The starting design is a 63-residue minibinder with three helices, set against dephospho-CoA kinase from an unclassified Candidatus Epulonipiscium.

Target, possibly one domain of the protein: MKILGIVGGIGAGKSTVTDIFEKNFDIHVINTDKIGHEVLLKTGKAYDMIIAEFGTAILDDDGEIIREKLANIVFCDEEKLKNLNSIMHPCIYEIVVERIKQATNEYVLIEAALLIESGFYKLADIIIGVYADEDLRIQRIMNRNNYTYEQAKDRINAQLKWKDLRDMVDIVIDNSNDIEFTTTQVIASL

Starting binder: MVEQLRKQFEFSYERAKGFLNPEALEKAEEFVNRLFRELEEGGSEDARDEIISMIDLIDILAN

Structure prediction before any mutation:
Amino acid sequence: MKILGIVGGIGAGKSTVTDIFEKNFDIHVINTDKIGHEVLLKTGKAYDMIIAEFGTAILDDDGEIIREKLANIVFCDEEKLKNLNSIMHPCIYEIVVERIKQATNEYVLIEAALLIESGFYKLADIIIGVYADEDLRIQRIMNRNNYTYEQAKDRINAQLKWKDLRDMVDIVIDNSNDIEFTTTQVIASL
Amino acid sequence: MVEQLRKQFEFSYERAKGFLNPEALEKAEEFVNRLFRELEEGGSEDARDEIISMIDLIDILAN
């Protein structure tokens, strides 16, 4: 079993490329952002620890965590922010490792917003980089998020630049053209 | 790296402004500015990790 990590700037089309990999290979996809939401649910791994730390004032009538209330508590108090991090990061990491261990697929693909920065890339055997032309990324962001040109440009500039990311990438998928072109590259990559 | 990380924080923070009260916004800015000073002046890996964790938490809590 090989573990794949996927990286790419906003508007490059990571989710599109992930879907193509999933359709063409025996892959189990692990999405760490979804796991972040799962651990906060009433049934989630972090729930009891968060309630023990922050109390019940953050709950709605159904007992679910009101994320805005939790945010207002932790972002104004350094110690509480550290405590929430110390609960959540281990819970998310444990679930990722457990799902890797339980997977019977030929591949596992880890999808994370901050794959490199958070260190999740260290779990991967192969890093896949999704590339797209900057002008195309800007247009995609403007359409998807209702951003102005300047807002889209600023968001692209907030991320690791492709030139800095490229050296960490083992496989490049160019998503600047039609889906058939992208698919041909995906099929040839593994 | 520090410049890119600051821009990434600013993007996440703009999304958070809609649900943070004014006191939380002010204190978060003071906290983050201190972390970025520690990173820029001393290269603190602890400060970098806290900034990354804060971005992650904003994205989880705001989405």

The binder's first helix lies by target Arg155 to Leu160, and the following loop hydrogen-bonds to target Asn72. Its second and third helices surround target Phe75, the third also reaching Arg67, Leu84 and Leu114. Every structure here, and every gain, loss or tie, comes from computation rather than measurement. Edits are always to the binder.

## Step 1: Positions 4 and 27

Problem: What does Q4H/K27F do to the starting design?

Solution: Predicted affinity rises, and both edits are kept. In the first helix, Gln4 only grazed the target, whereas His4 hydrogen-bonds to target Glu117 and the backbone of Ala158 and Leu160. In the second, Lys27 met only target Cys76, while Phe27 covers Phe75 through Glu78. Either the polar anchoring or the broad ring could be responsible.

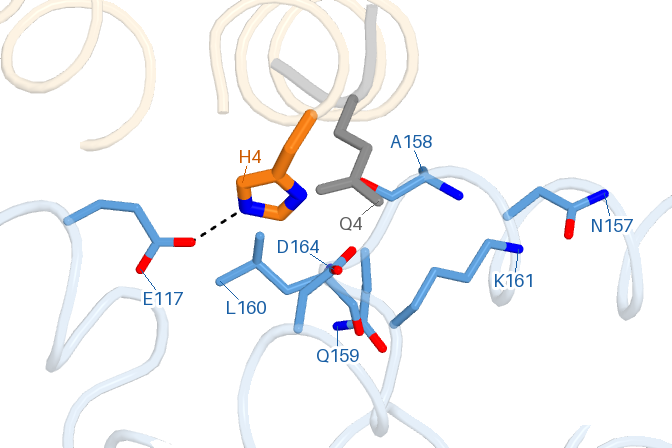
Q4H near target Glu117, Ala158 and Leu160, with the old side chain gray, the new one orange and target residues blue. Each close-up shows one of several predicted models, with close polar atoms joined by dashes; the text follows the consensus of the predictions, so the two can differ.

## Step 2: Positions 23 and 58

Problem: How does E23R/I58Q compare with the best design so far?

Solution: The pair is computed to be unfavorable. Binder Arg23 still touches target Cys76, and Gln58 still touches target Phe75. Plausibly, a polar amide suits that ring less than isoleucine does. Binder Glu50 also ends up near the like-charged target Glu78.

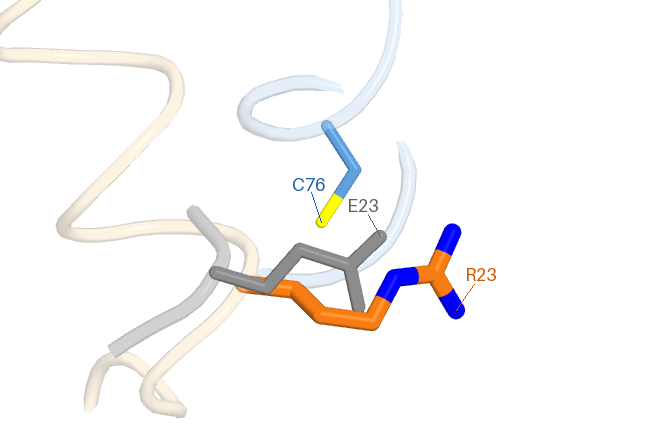
E23R beside target Cys76.

## Step 3: Positions 4, 11 and 21

Problem: What follows from H4W/F11E/N21T?

Solution: Predicted affinity holds level, so the edits are dropped. Binder Trp4 still hydrogen-bonds to target Glu117, and Thr21 to target Asn72. Binder Glu11 only brushes target Arg155, where Phe11 rested, suggesting that this ring is dispensable.

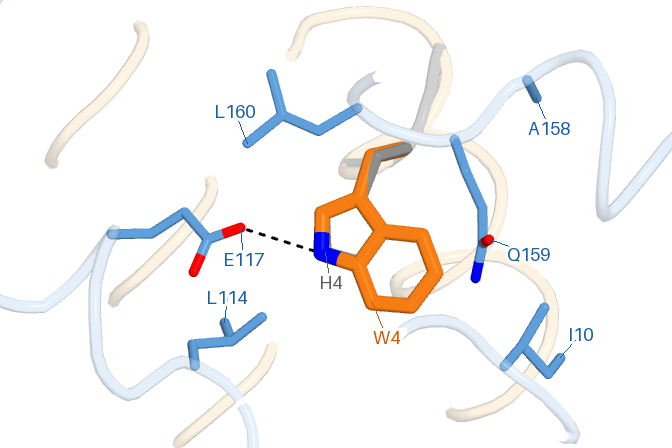
H4W near target Glu117, Ala158 and Gln159, with the old binder laid onto the new pose.

## Step 4: Positions 4, 21 and 34

Problem: What is the effect of H4I/N21H/R34Y?

Solution: The set is computed to be neutral and is not kept. Binder Ile4 makes none of histidine's hydrogen bonds, His21 retains the backbone bond to target Asn72 but not the other, and Tyr34 gives up the salt bridge to target Glu78. These links seem nonessential, though a new bond from binder Gln8 to target Glu117 may compensate.

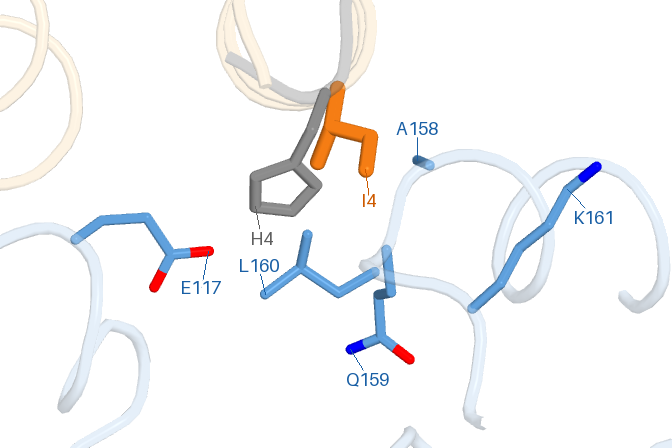
H4I near target Glu117, Gln159 and Leu160.

## Step 5: Positions 11 and 15

Problem: How does F11I/R15Y fare in the first helix?

Solution: Predicted affinity is about the same, and neither edit stays. Binder Ile11 leans on target Arg155 as phenylalanine did. Tyr15 skims that residue, where Arg15 had no lasting contact, so the interface changes little.

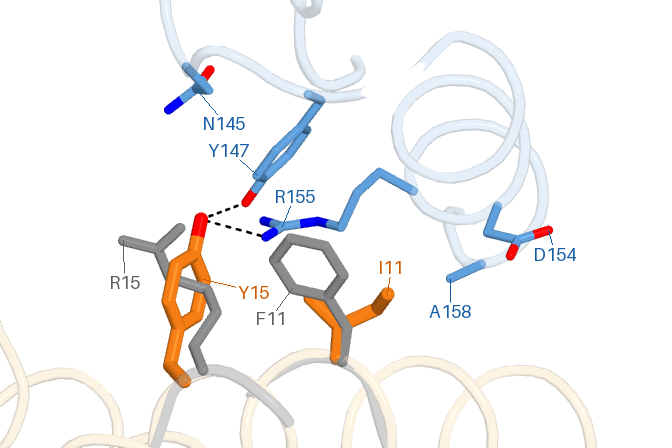
F11I/R15Y near target Tyr147 and Arg155.

## Step 6: Positions 24 and 34

Problem: What happens with A24K/R34Q in the second helix?

Solution: Predicted affinity falls sharply. Binder Ala24 sat against target Phe75, but Lys24 meets Cys76 instead, and binder Asn21 loses a hydrogen bond to target Asn72. Gln34 cannot form the salt bridge to target Glu78. That loss was tolerated in step 4, so a long, charged chain in alanine's place is the likelier cause.

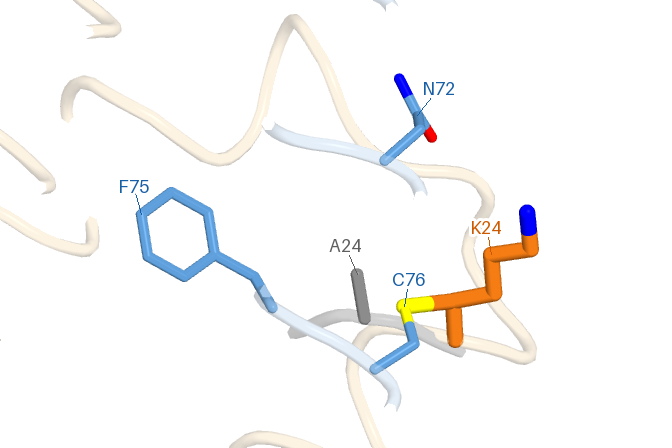
A24K near target Asn72, Phe75 and Cys76.

## Step 7: Positions 5, 50 and 57

Problem: Where does L5F/E50D/L57N leave the design?

Solution: It is computed to be strongly unfavorable. Binder positions 5 and 50 keep their contact with target Glu117 and faint touch on Lys82, respectively. In the third helix, Leu57 lay against target Leu84 and Asn85, whereas Asn57 only hydrogen-bonds to Asn85. That bond probably cannot replace the nonpolar contact.

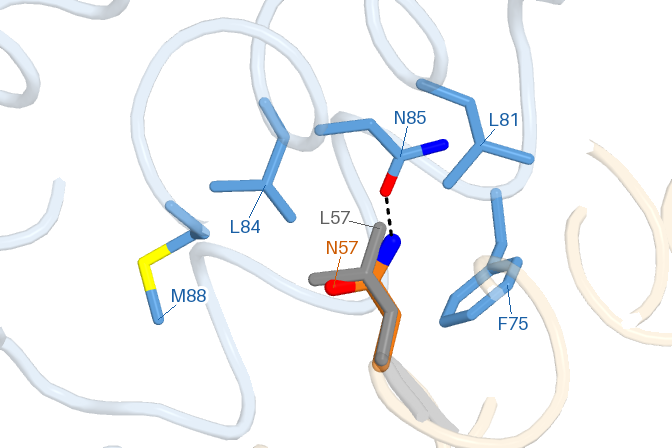
L57N near target Leu84 and Asn85.

## Step 8: Positions 8, 56 and 59

Problem: What does Q8E/D56M/D59N do?

Solution: Predicted affinity rises, and all three edits carry forward. Binder Asp56 hardly reached the target, but the longer, uncharged Met56 settles against target His89 and Ser118. Binder Glu8 stays on target Leu114, and Asn59 lightly brushes target Asp33, His37 and Ala113. Added packing and less negative charge on the third helix may both help, though no edit is isolated.

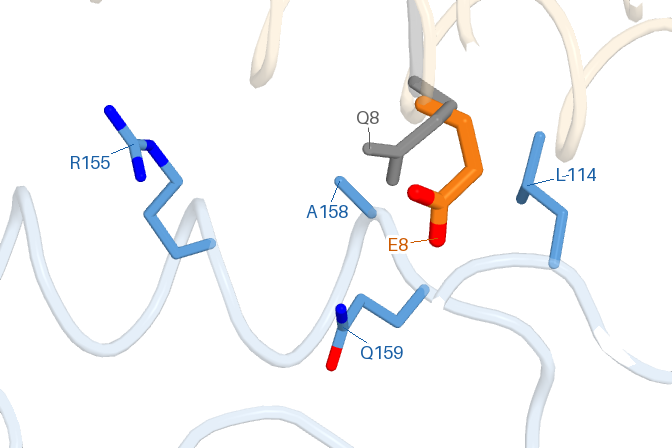
Q8E near target Leu114 and Arg155.

## Step 9: Positions 11 and 61

Problem: How does F11R/L61F compare with the best design so far?

Solution: Predicted affinity barely moves, so the pair is set aside. Binder Leu61 touched target Arg67 and Ala71, and Phe61 adds Leu70, Phe75 and Leu84. Binder Arg11, however, trades contact with target Ile10 and Arg155 for a positive charge near that arginine. The effects may cancel.

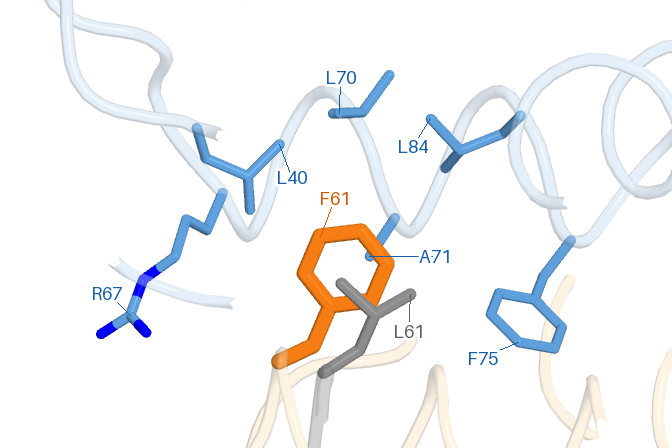
L61F among target Arg67, Leu70, Ala71, Phe75 and Leu84.

## Step 10: Positions 54 and 57

Problem: What comes of M54Q/L57V?

Solution: The pair is computed to be highly unfavorable. Binder position 54 turns polar and shifts from target Phe75 to Leu81. Binder Val57, shorter than leucine, scarcely reaches target Leu84. Both edits plausibly thin the hydrophobic center of the interface.

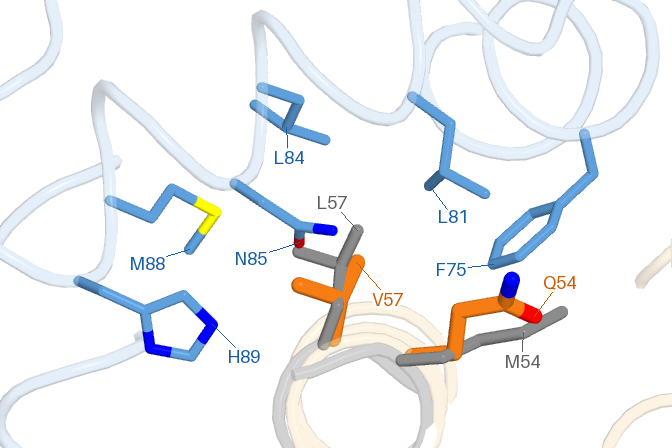
M54Q/L57V near target Phe75, Leu81 and Leu84.

## Step 11: Positions 31 and 61

Problem: What is the result of F31Y/L61F?

Solution: The pair is computed to be favorable and joins the best design so far. Binder Tyr31 keeps phenylalanine's contacts with target Glu78 and Leu81, while Phe61 again extends to target Leu70, Phe75 and Leu84. A fuller pocket is a reasonable explanation, masked by Arg11 in step 9, but the tyrosine hydroxyl may also contribute.

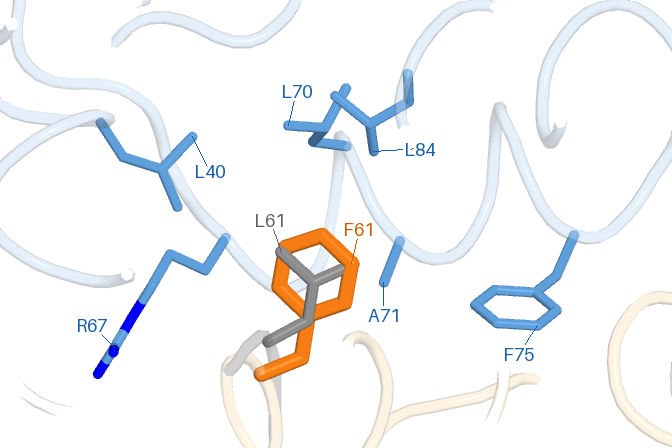
L61F near target Leu70, Phe75 and Leu84.

## Step 12: Positions 11, 21 and 52

Problem: What does F11M/N21T/I52V do?

Solution: Predicted affinity stays level, and the edits are left out. Binder Met11 keeps target Arg155 and adds Ile10, Thr21 preserves the hydrogen bonds to target Asn72, and Val52 touches target Ser118 as well as Glu117. Each seems an adequate substitute.

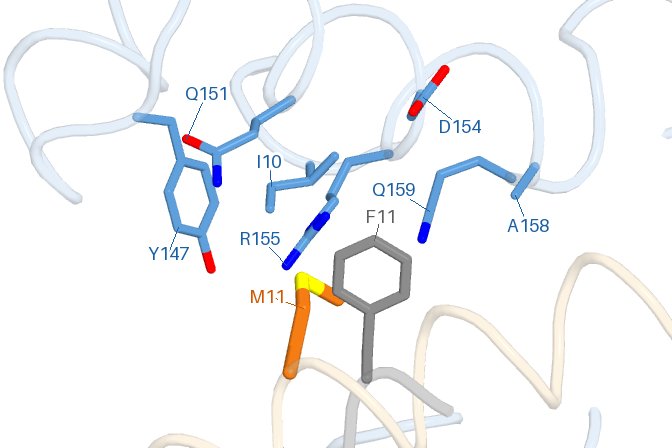
F11M near target Ile10 and Arg155.

## Step 13: Positions 11, 48 and 52

Problem: How does F11M/R48F/I52V fare?

Solution: This set is computed to be neutral and is not adopted. Binder Met11 remains on target Arg155, and Val52 again adds Ser118. Binder Phe48 rests on target Glu117, which Arg48 only skimmed, but binder His4 loses its packing there, perhaps an even exchange.

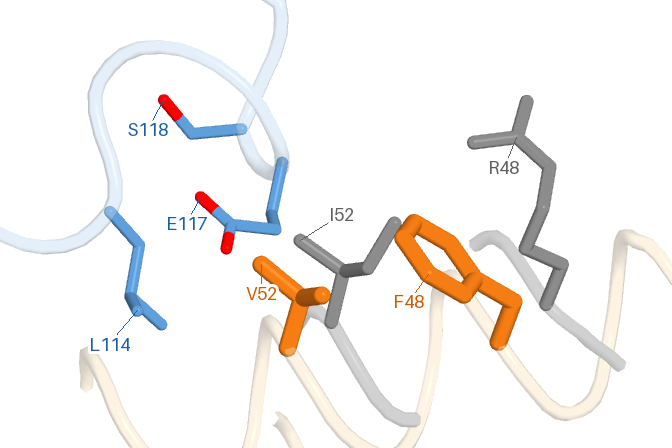
R48F/I52V near target Glu117 and Ser118.

## Step 14: Positions 20, 27 and 56

Problem: What follows from L20F/F27Q/M56L?

Solution: Predicted affinity falls steeply. Binder Gln27 retains only target Cys76 from the stretch Phe27 covered. Binder Phe20 loses leucine's contact with target Asn72, and neighboring Phe19 and Asn21 each lose a hydrogen bond to it. Binder Leu56 exchanges target Ser118 for Ala113 and Leu114. The lost ring and disturbed loop are both plausible causes.

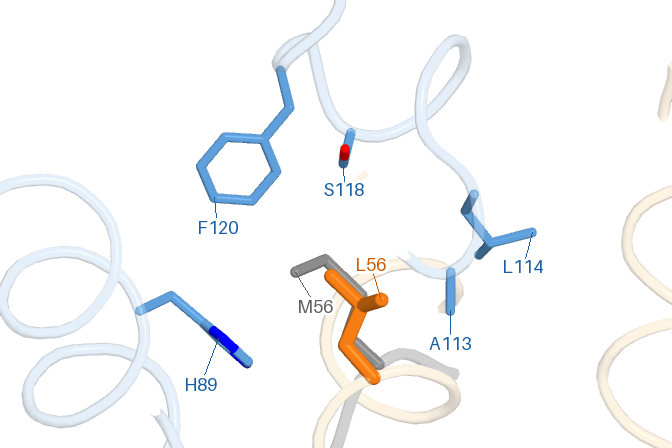
M56L near target His89, Ala113, Leu114 and Ser118.

## Step 15: Positions 57 and 58

Problem: What is the effect of L57I/I58W?

Solution: It is computed to be very unfavorable. Binder Ile57 keeps target Phe75 but leaves Leu84 for Met88 and His89, while Trp58 stays on Phe75. Both remain hydrophobic, so shape probably matters: isoleucine branches closer to the backbone than leucine, and tryptophan adds considerable bulk.

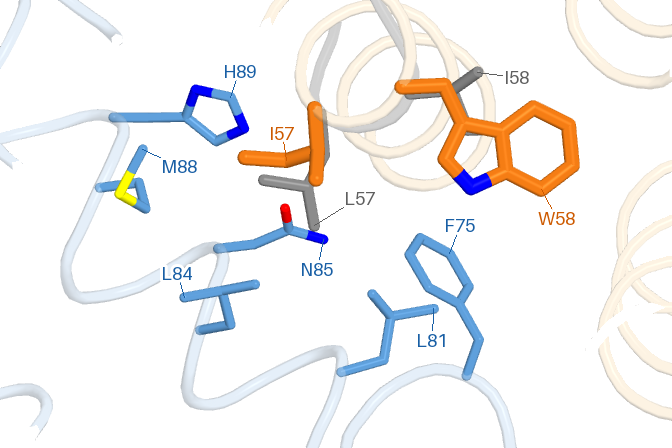
L57I/I58W near target Phe75, Leu84, Met88 and His89.

## Step 16: Positions 31, 60 and 61

Problem: What happens with Y31F/I60V/F61L?

Solution: Predicted affinity falls. Binder Phe31 keeps the same partners, but Leu61 withdraws from target Leu70, Phe75 and Leu84, and Val60 loses isoleucine's contact with target Met88. This undoes step 11 and shortens another side chain, so reduced packing is a likely reason.

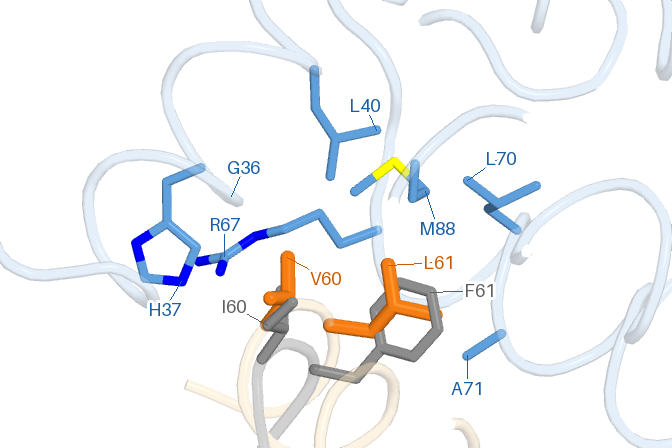
I60V/F61L near target Arg67, Leu70 and Met88.

## Step 17: Positions 27 and 63

Problem: Where does F27Y/N63H leave the design?

Solution: Predicted affinity is essentially unchanged, and neither edit is retained. Binder Tyr27 covers the same stretch as phenylalanine and hydrogen-bonds to the backbone of target Glu78. Binder His63 keeps its backbone bond to target Arg67 and adds contact with His37. The contacts do not explain the absence of a gain.

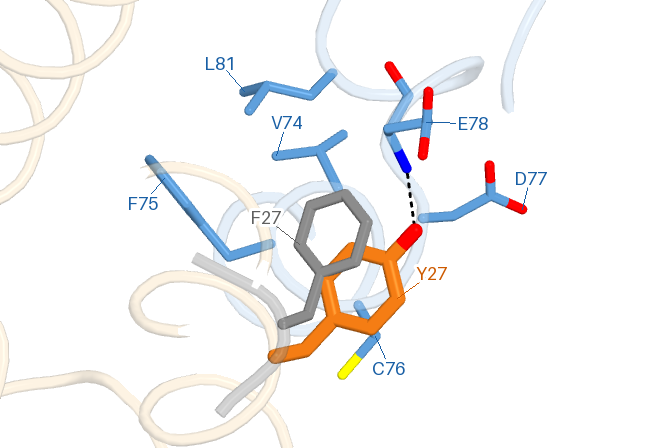
F27Y along target Phe75 to Glu78.

## Step 18: Positions 11, 58 and 61

Problem: How does F11W/I58L/F61M compare with the best design so far?

Solution: The set is computed to be neutral and is not kept. Binder Trp11 adds target Ile10 and Tyr147, and Leu58 stays on target Phe75. Binder Met61 gives up target Phe75 and Leu84 but keeps Leu70 and gains Leu40. Methionine may fill this pocket adequately, or tryptophan may offset a loss.

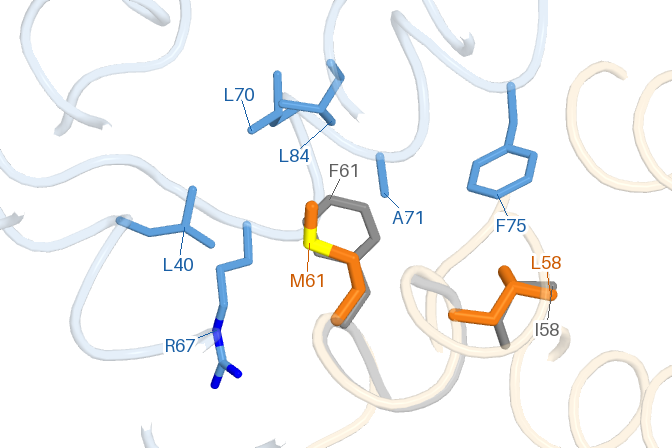
I58L/F61M near target Leu40, Leu70 and Phe75.

## What the target wants

The best design overall comes from step 11 and carries Q4H/Q8E/K27F/F31Y/D56M/D59N/L61F. Its predicted affinity is far above that of the start, and its interface is modelled with confidence.

Final binder: MVEHLRKEFEFSYERAKGFLNPEALEFAEEYVNRLFRELEEGGSEDARDEIISMIMLINIFAN

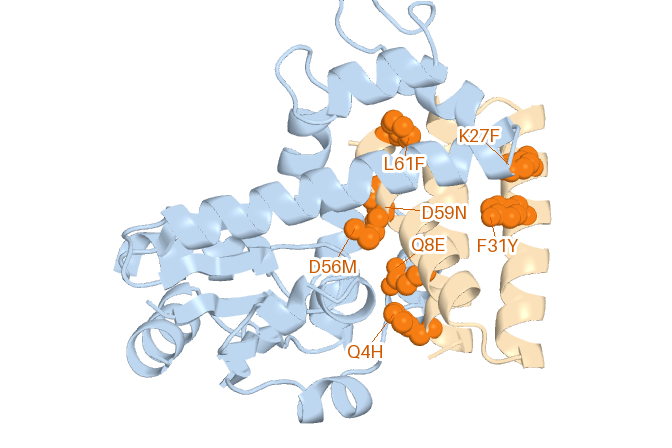
The final complex, with the target pale blue, the binder pale orange and side chains that differ from the start as orange spheres.

The predictions favor a close hydrophobic fit around target Phe75 and Leu84. On the binder, that means leucine at 57, isoleucine or leucine at 58, a small residue at 24 and an aromatic ring at 27. They also favor Phe61, or possibly methionine, reaching target Leu70, with Tyr31 and Met54 by target Leu81, Ile60 by Met88 and Met56 by His89. These preferences are inferred from edits made in groups.

Around that center, the models favor a binder loop at 19 to 21 that stays hydrogen-bonded to target Asn72. In the final model, binder His4 bonds to target Glu117 and Glu8 forms a salt bridge with target Arg155, although position 4 accepts other side chains, as do 11, 21 and 52.

The predictions argue against polar replacements at binder 54, 57 or 58, valine or isoleucine at 57, extra bulk at 20, 24 or 58, and possibly a positive charge at 11 beside target Arg155.